The target is a HAD-IA family hydrolase from Comamonadaceae.

Target sequence: MGHRRSAVVGEAVAPPARPRALLFDLGNVVVDVDVGRSLQAWAAHSRLPAAALQARFAVDAAYCRHETGALDAAGWFEYLRGHLELEGDDARIRDGWNALLLAEIAETTTLIDRVRTAVPCHALSNTNVTHVAAIEERFPGLLPRFARVFVSHEIGHRKPAPEAFAHVLQSLDLPAHEVLFFDDLPENCEAAQALGLQAVLVRQPADVREALEARGLL

Starting design, a 63-residue minibinder: SEERERYIRLRDELWRVYKEVPRRRIERGEETEAVRLASEFFLMMAKTPEDAEAYIRELEALL

Computed backbone of the complex, before any changes:
């Protein structure tokens, strides 16, 4: 929207190209997530207070290895146990990890239900085997909305790596400009755009609706 | 609402800082992978305006 401009004044702006596929991030686009809930749940079983857990927890090498499938669930829980000084078995640590999953973002899932009758909707998520299982259990209607669900731990690459997007384009057999990508993280949107995908930064569900309307899909 | 607008504004600022800090450290020849990964974490953790303000300060302290 930067260089845009009143829609009615001066230079005409070409409407965005109509995509042949929609590609959605999951976290904070389709499902509300809050890592703070995991930190809070874990603090009940740590010698460290929640603030200290927050100071230690990061998207670090172990986190990224877990999201790319290079570190399995047992290894991830053992890492968390040591790194956050957590007490308890893997099931307790897993339950804390899953606490970040809050609720479906109903306004967006409603939009997906409307549009998916006309254009296929797919997902591309930086995630892990534990969260996918929890999503399937807690939100059993969520993933079935998508024709394809691409997950980083199976692909072996996480966004914003270009390989994650290239995998999707190859699997869908579509040129980049025919795919419209939705993500709440600016770096992921920029990476998609650099490969030629259309991309929308999602700050709220209205951003999804407006992008779909601008393309004649609603 | 004023609170929602403030959150969006601060999240946009957090995004600006998140891009800028690793870039400046790279320009100085400093190790930035951990900073870049931590910056993504701050964007993920920023659920309130107060979160965003705190994370902006943490990121700026890395300059």
């Amino acid at each position: 929207m930067g260089h845009r401009r009143s829609a009615v004044v001066g230079e005409a702006v070409a409407p965005p190209a109509r995509p042949r596929a929609l590609l959605f991030d999951l976290g904070n686009v389709v499902v509300d997530v809050d890592v703070g809930r995991s930190l809070q749940a874990w603090a009940a079983h740590s010698r460290l207070p929640a603030a200290a857990l927050q100071a230690r927890f990061a998207v670090d090498a172990a986190y990224c290895r877990h999201e790319t499938g290079a570190l399995d669930a047992a290894g991830w829980f053992e890492y968390l146990r040591g790194h956050l000084e957590l007490e308890g078995d893997d099931a307790r640590i897993r339950d804390g990890w899953n606490a970040l999953l809050l609720a479906e973002i109903a306004e967006t899932t409603t939009l997906i239900d409307r549009v998916r009758t006309a254009v296929p909707c797919h997902a591309l998520s930086n995630t892990n085997v534990t969260h996918v299982a929890a999503i399937e259990e807690r939100f059993p209607g969520l993933l079935p909305r998508f024709a394809r669900v691409f997950v980083s731990h199976e692909i072996g690459h996480r966004k914003p790596a270009p390989e994650a997007f290239a995998h999707v384009l190859q699997s869908l057999d579509l040129p980049a400009h025919e795919v419209l990508f939705f993500d709440d993280l600016p770096e992921n949107c920029e990476a998609a755009q650099a490969l030629g995908l259309q991309a929308v930064l999602v700050r709220q569900p209205a951003d999804v609706r407006e992008a779909l309307e601008a393309r004649g899909l609603l | 609402s004023e609170e929602r607008e403030r959150y969006i504004r601060l999240r946009d600022e957090l995004w600006r800082v998140y891009k800028e800090v690793p870039r400046r450290r790279i320009e100085r020849g400093e190790e930035t992978e951990a900073v870049r990964l931590a910056s993504e974490f701050f964007l993920m953790m920023a659920k309130t305006p107060e979160d965003a303000e705190a994370y902006i300060r943490e990121l700026e302290a890395l300059l």

Every structure and every binding effect described here is computed; none has been measured.

Our model suggests that R4L + W15Y + F41I severely hinders recognition of the target. In the starting design, which is the first working design, R4 and W15 sit on the binder's first helix and F41 on its second. R4 hydrogen-bonds to the backbone of the target's R203, W15 packs against P186 and E190, and F41 packs against F57, A58 and V59. The mutant has no reliable predicted pose, so its new contacts can't be read. Leucine can't replace arginine's hydrogen bond, which may matter, but three changes at once leave the blame unassigned. The working design stays as it was.

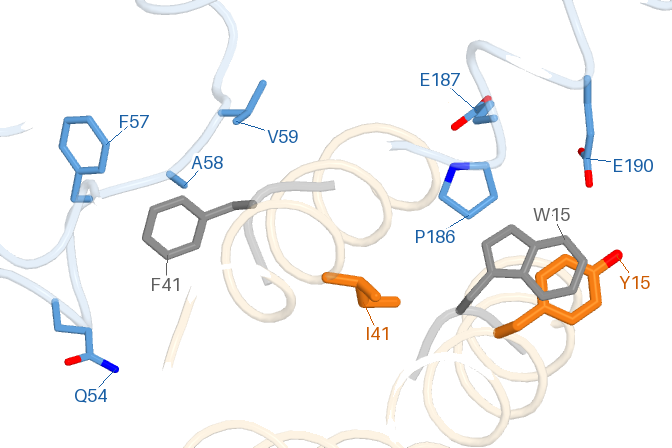
The W15Y and F41I mutations laid onto the working design's pose, with old side chains in gray, new ones in orange and the target's residues, including F57, V59, P186 and E190, in blue. Dashes in these pictures mark polar contacts in a single prediction; the text counts only contacts that most of the models share.

Flagging Y55F: probably indistinguishable from the working design, according to the model. Y55 lies on the binder's third helix, where its hydroxyl group hydrogen-bonds to the target's Q54. Phenylalanine keeps the ring but loses the hydroxyl, and it only grazes Q54. The prediction hardly changes, so this hydrogen bond probably contributes little. With no gain to bank, the mutation isn't carried forward.

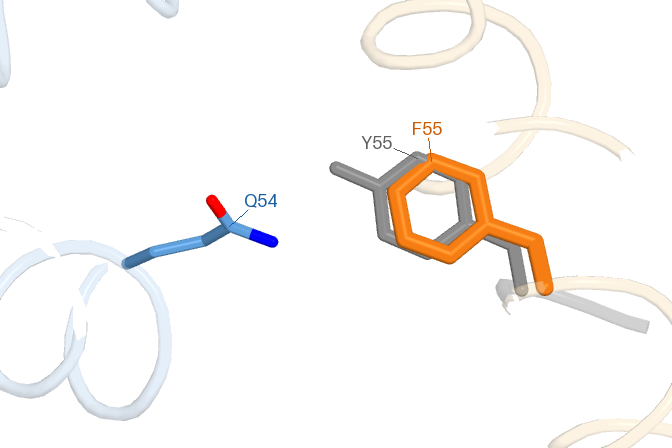
The Y55F mutation beside the target's Q54.

Carrying M44I + K47R + D51E, the binder is predicted to form a far weaker interaction with the target than the working design does. M44, on helix 2, packs against the target's L185. K47, in the loop after it, is much busier: it hydrogen-bonds to N28 and to the backbone of V33, pairs its charge with D32 and packs on D34. D51, on helix 3, has no steady target contact. The mutant's pose is too uncertain to show what replaces these contacts. Arginine keeps lysine's positive charge, so if K47R is the problem, its different size and shape are likelier causes than charge. The trio doesn't settle that, and the working design stands.

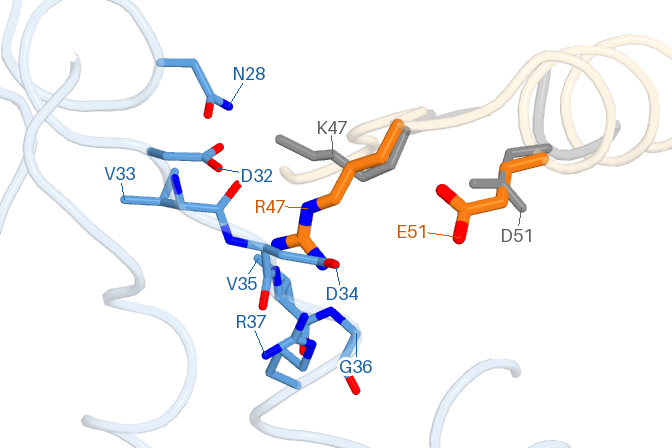
The K47R and D51E mutations laid onto the working design's pose, near the target's N28, D32, V33 and D34.

Modelled in complex with the target, the D12L mutant is seemingly a much weaker binder. D12 is on helix 1, where its negative charge forms a salt bridge with the target's R203. Leucine has no charge to offer that arginine, which is the likely reason for the drop, though the mutant's own pose is unclear. As a single mutation, it points directly at position 12. D12 stays.

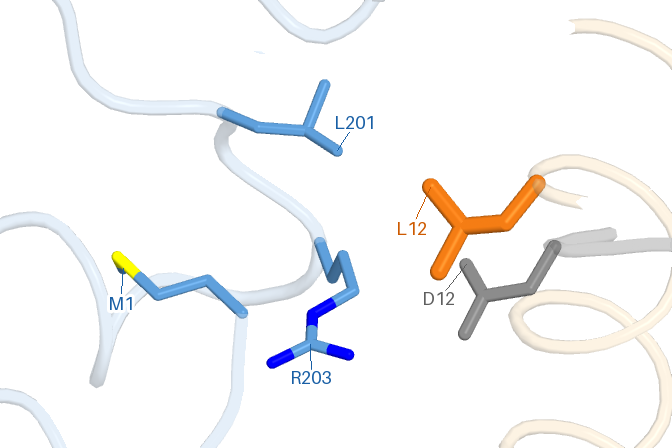
The D12L mutation near the target's R203, with M1 and L201 also drawn.

R4L + Y18R + L43I is evaluated for its effect on binding, and the predicted call is unfavorable: a plain loss, though not among the most severe. R4 again gives up its hydrogen bond to the backbone of R203. Y18, on helix 1, normally hydrogen-bonds to the target's E187 and packs on it, while L43, on helix 2, packs on L185. Arginine could in principle pair with the negative E187, but without a dependable pose there is no telling whether it does. None of the three changes can be singled out, and none is kept.

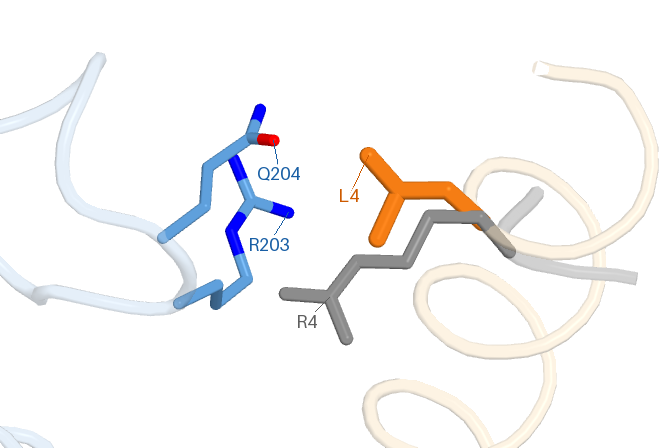
The R4L mutation near the target's R203 and Q204.

For the D12T + Y18K + F41N mutant, the predicted strength of binding shrinks dramatically. Threonine removes the charge that D12 directs at R203, lysine replaces the tyrosine that meets E187, and asparagine replaces the phenylalanine resting on F57, A58 and V59. The model can't place this mutant with confidence either. Losing the charge at position 12 is a plausible contributor, but the other two mutations may share the damage. The working design is unchanged.

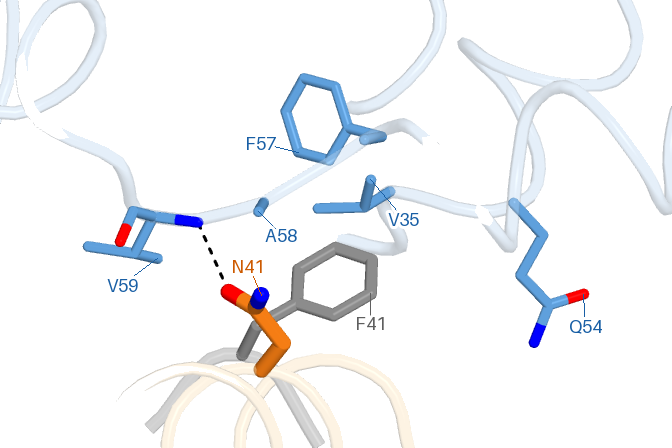
The F41N mutation near the target's V35, Q54, F57, A58 and V59.

Our model suggests that W15Y + Y18R + M44L has no real effect on recognition of the target. This time the new contacts are readable. Y15 still packs on P186 but drops E190. R18 exchanges tyrosine's contacts for a salt bridge with E187. L44 leaves L185 and lightly brushes V59 and Y63 instead. Elsewhere, the binder's R11 loses its hydrogen bond to the backbone of D184. The gains and losses may simply offset each other. The mutant isn't adopted.

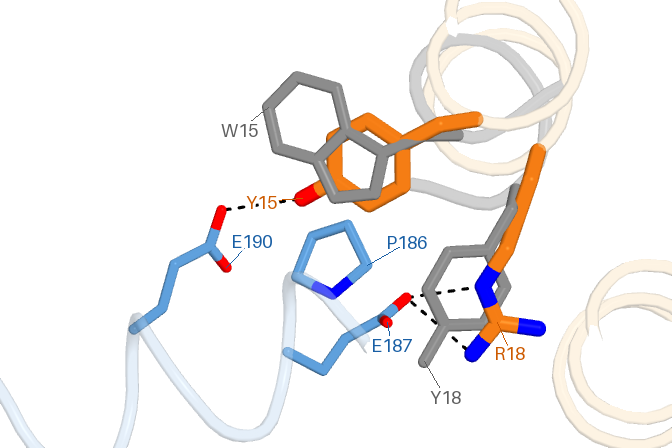
The W15Y and Y18R mutations near the target's P186, E187 and E190.

Flagging R4L, now on its own: probably far looser than the working design, by the model's estimate. This isolates a mutation seen twice in combinations. The arginine's hydrogen bond to the backbone of the target's R203 has no counterpart in leucine, whose side chain is entirely nonpolar. That is the likeliest explanation, although the mutant has no trustworthy pose to confirm it. R4 remains in place.

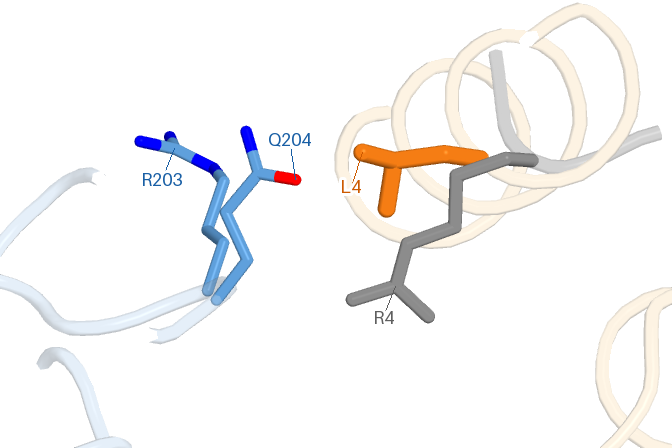
The R4L mutation laid onto the working design's pose, near the target's R203 and Q204.

Carrying E40A + F41L + L43G, the binder is predicted to interact with the target far more weakly than the working design does. All three positions are on helix 2. E40 forms a salt bridge with R158, F41 covers F57, A58 and V59, and L43 packs on L185. The replacements are all smaller or uncharged, so a general loss of contact is a reasonable guess. The pose is too vague to check it, and the shares of the three can't be separated. Nothing is carried forward.

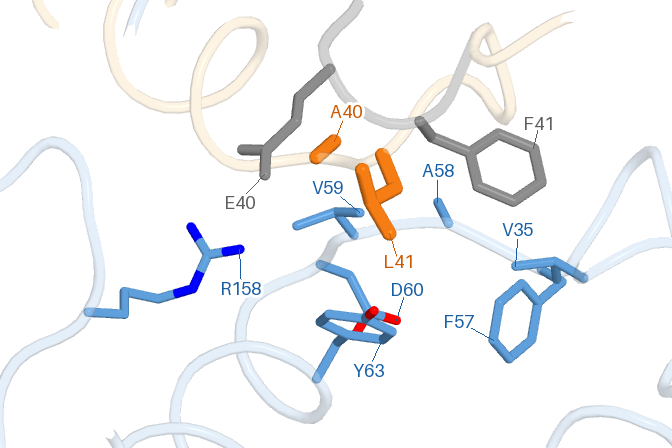
The E40A and F41L mutations laid onto the working design's pose, near target residues including R158, F57, A58 and V59.

Shown against the target, the Y18P + M45V + K47M mutant is seemingly a much weaker binder in the model's view. Y18 meets E187, M45 packs on V35 and Q54, and K47 serves N28, D32, V33 and D34. Proline tends to disrupt a helix, and position 18 is within one, so the binder's own shape may suffer. Methionine also lacks the charge that lysine brings to D32. With no firm pose, the causes stay tangled, and the working design holds.

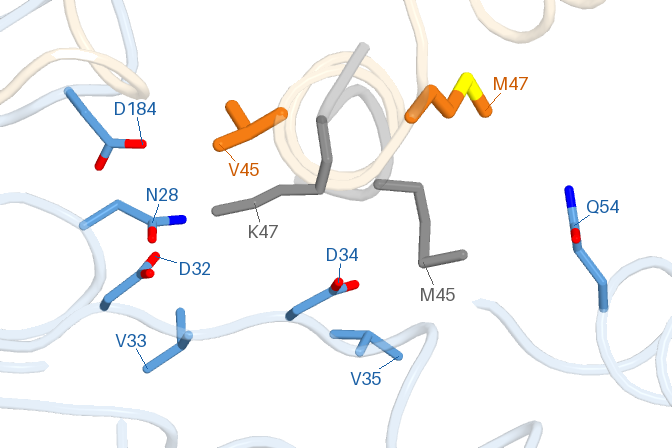
The M45V and K47M mutations laid onto the working design's pose, near target residues including D32, V33, D34, V35 and Q54.

W15Y + P22K + M44I is evaluated for its effect on binding, and the predicted call is strongly favorable. Y15 packs on P186, E187 and E190 and adds a hydrogen bond to E190. K22, on helix 1 where the proline had no steady contact, only skims E187. I44 swaps L185 for V35. One blemish appears: the binder's E40 now has a like charge nearby in the target's E67. Tyrosine's hydroxyl, which can bond to the acidic E190, may help, but the trio doesn't say which mutation matters most. All three are carried forward, making this mutant the new working design.

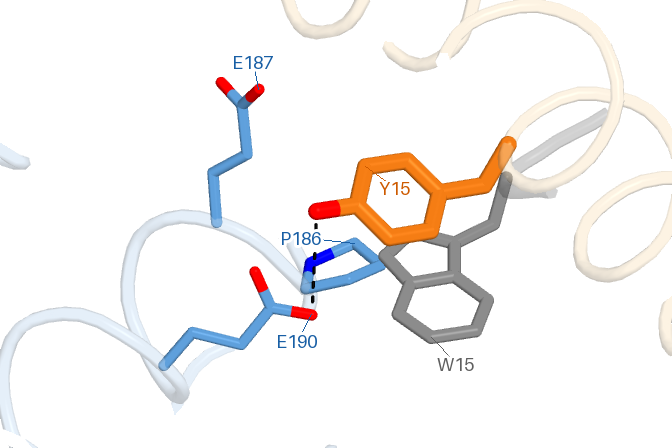
The W15Y mutation near the target's P186, E187 and E190.

For the I26E mutant, the predicted strength of binding grows by a large margin. Position 26, on helix 1, touches no target residue steadily before or after the change, so direct contact doesn't explain the result. What changes is elsewhere: the binder's R36 now packs on E187 and forms a salt bridge with it, while K47 loses its salt bridge with D32. The new charge pair may help, but why a mutation at 26 brings it about is unclear. I26E joins the working design.

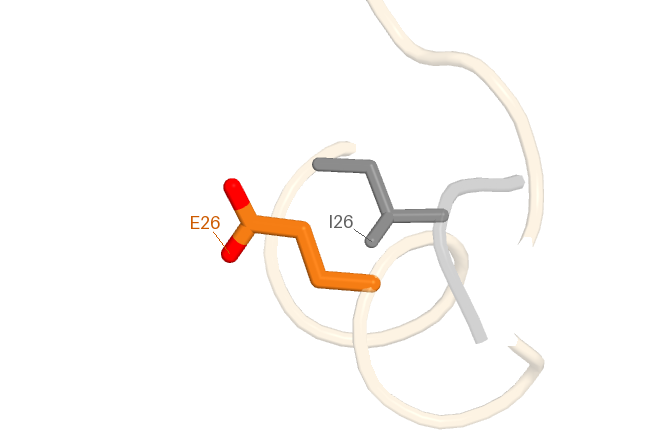
The I26E mutation, with no target residue close enough to be drawn.

Our model suggests that F41Y severely hinders recognition of the target. On paper, the contacts look good: Y41 keeps the packing on F57, A58 and V59 and adds a hydrogen bond to the backbone of Q54, and K47 regains its salt bridge with D32. Against that, R36 loses its salt bridge with E187. Tyrosine is slightly larger than phenylalanine, and the extra bulk may fit poorly here, but the contacts don't fully account for so large a drop. F41 stays.

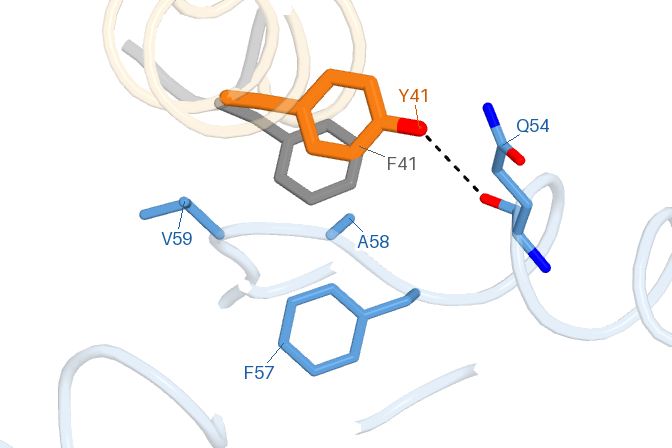
The F41Y mutation near the target's Q54, F57, A58 and V59.

Flagging E40A: probably far looser than the working design, again by prediction. Alanine ends the salt bridge with the target's R158 and makes no steady contact of its own. It also removes the awkward closeness to E67, and K47 recovers its salt bridge with D32, yet neither makes up the difference. The inference is that the charge pairing with R158 is worth more than the repulsion costs. E40 is retained.

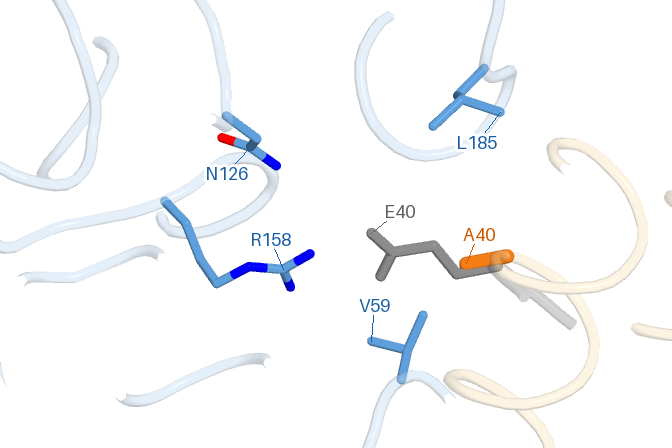
The E40A mutation near the target's R158, with V59, N126 and L185 also drawn.

Carrying F41Q, the binder forms a predicted interaction with the target that matches that of the working design. Glutamine gives up the packing on F57 but still rests on A58 and V59, and it hydrogen-bonds to the backbone of F57 and V59. Those polar contacts plausibly compensate for the missing ring. Since the prediction is level, F41 is kept.

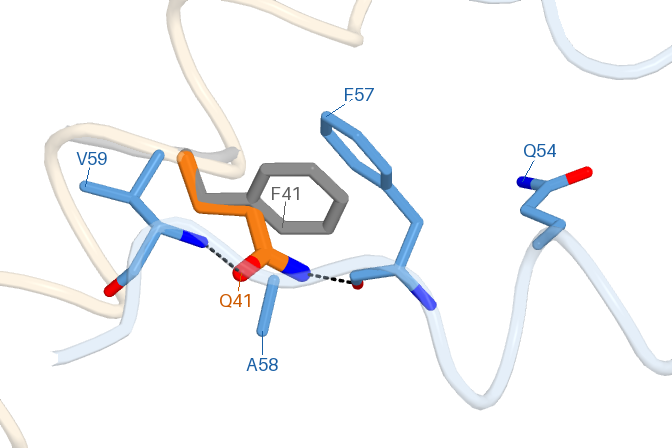
The F41Q mutation near the target's Q54, F57, A58 and V59.

Placed in complex with the target, the Y15N + F41D + Y55D mutant is seemingly a far weaker binder, as modelled. Y15 had been packing on P186, E187 and E190, F41 on F57, A58 and V59, and Y55 had been bonding to Q54. Aspartate puts a negative charge where F41 met a largely nonpolar patch, a likely handicap. The pose is unresolved, though, and the three mutations can't be told apart. The working design is unchanged.

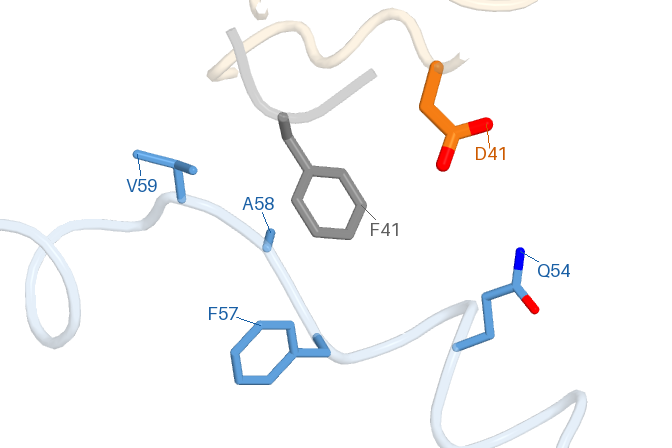
The F41D mutation laid onto the working design's pose, near the target's Q54, F57, A58 and V59.

The best design overall is therefore the start plus W15Y + P22K + M44I + I26E, predicted to bind far better than the starting design.

Final design: SEERERYIRLRDELYRVYKEVKRRREERGEETEAVRLASEFFLIMAKTPEDAEAYIRELEALL

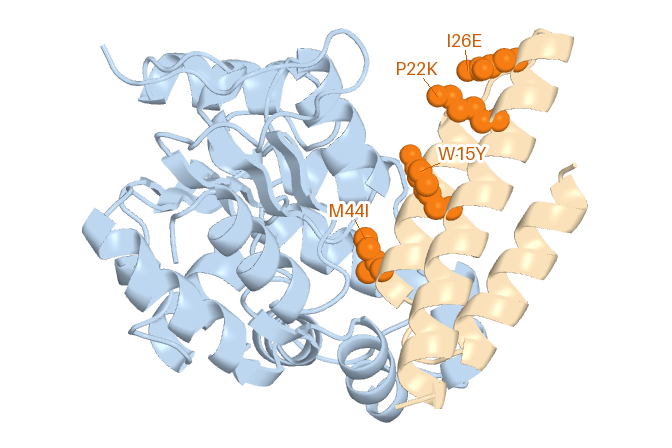
The whole final complex, with the target in pale blue, the binder in pale orange and the side chains that differ from the start as orange spheres.

What does this target want from a binder? The predictions favor charged and polar side chains at a few fixed points. On helix 1, position 4 wants arginine for the backbone of R203, and position 12 wants aspartate for that residue's positive charge; leucine alone at either is predicted to be very costly. On helix 2, position 40 wants glutamate for R158, and alanine alone is a poor substitute.

Position 41 faces F57, A58 and V59. Phenylalanine suits it and glutamine is tolerated, but tyrosine is not. Isoleucine, leucine, asparagine and aspartate appear only in losing combinations, so their own effects are unknown. Position 15 seems to suit an aromatic residue beside P186 and E190. Tyrosine is in the best design, but it never appears alone, and its other combinations range from neutral to much worse.

Lysine is the safe choice at 47, since arginine and methionine occur only in failing groups. Position 44 is less clear: isoleucine appears in both a strong gain and a severe loss. At 55, the hydroxyl looks dispensable. Glutamate at 26 is favored on its own, for reasons the contacts don't reveal.

The predictions advise against trading the charges at 4, 12 and 40 for nonpolar side chains, and against judging a mutation by its contact list alone: F41Y gains a hydrogen bond and is still predicted to lose badly.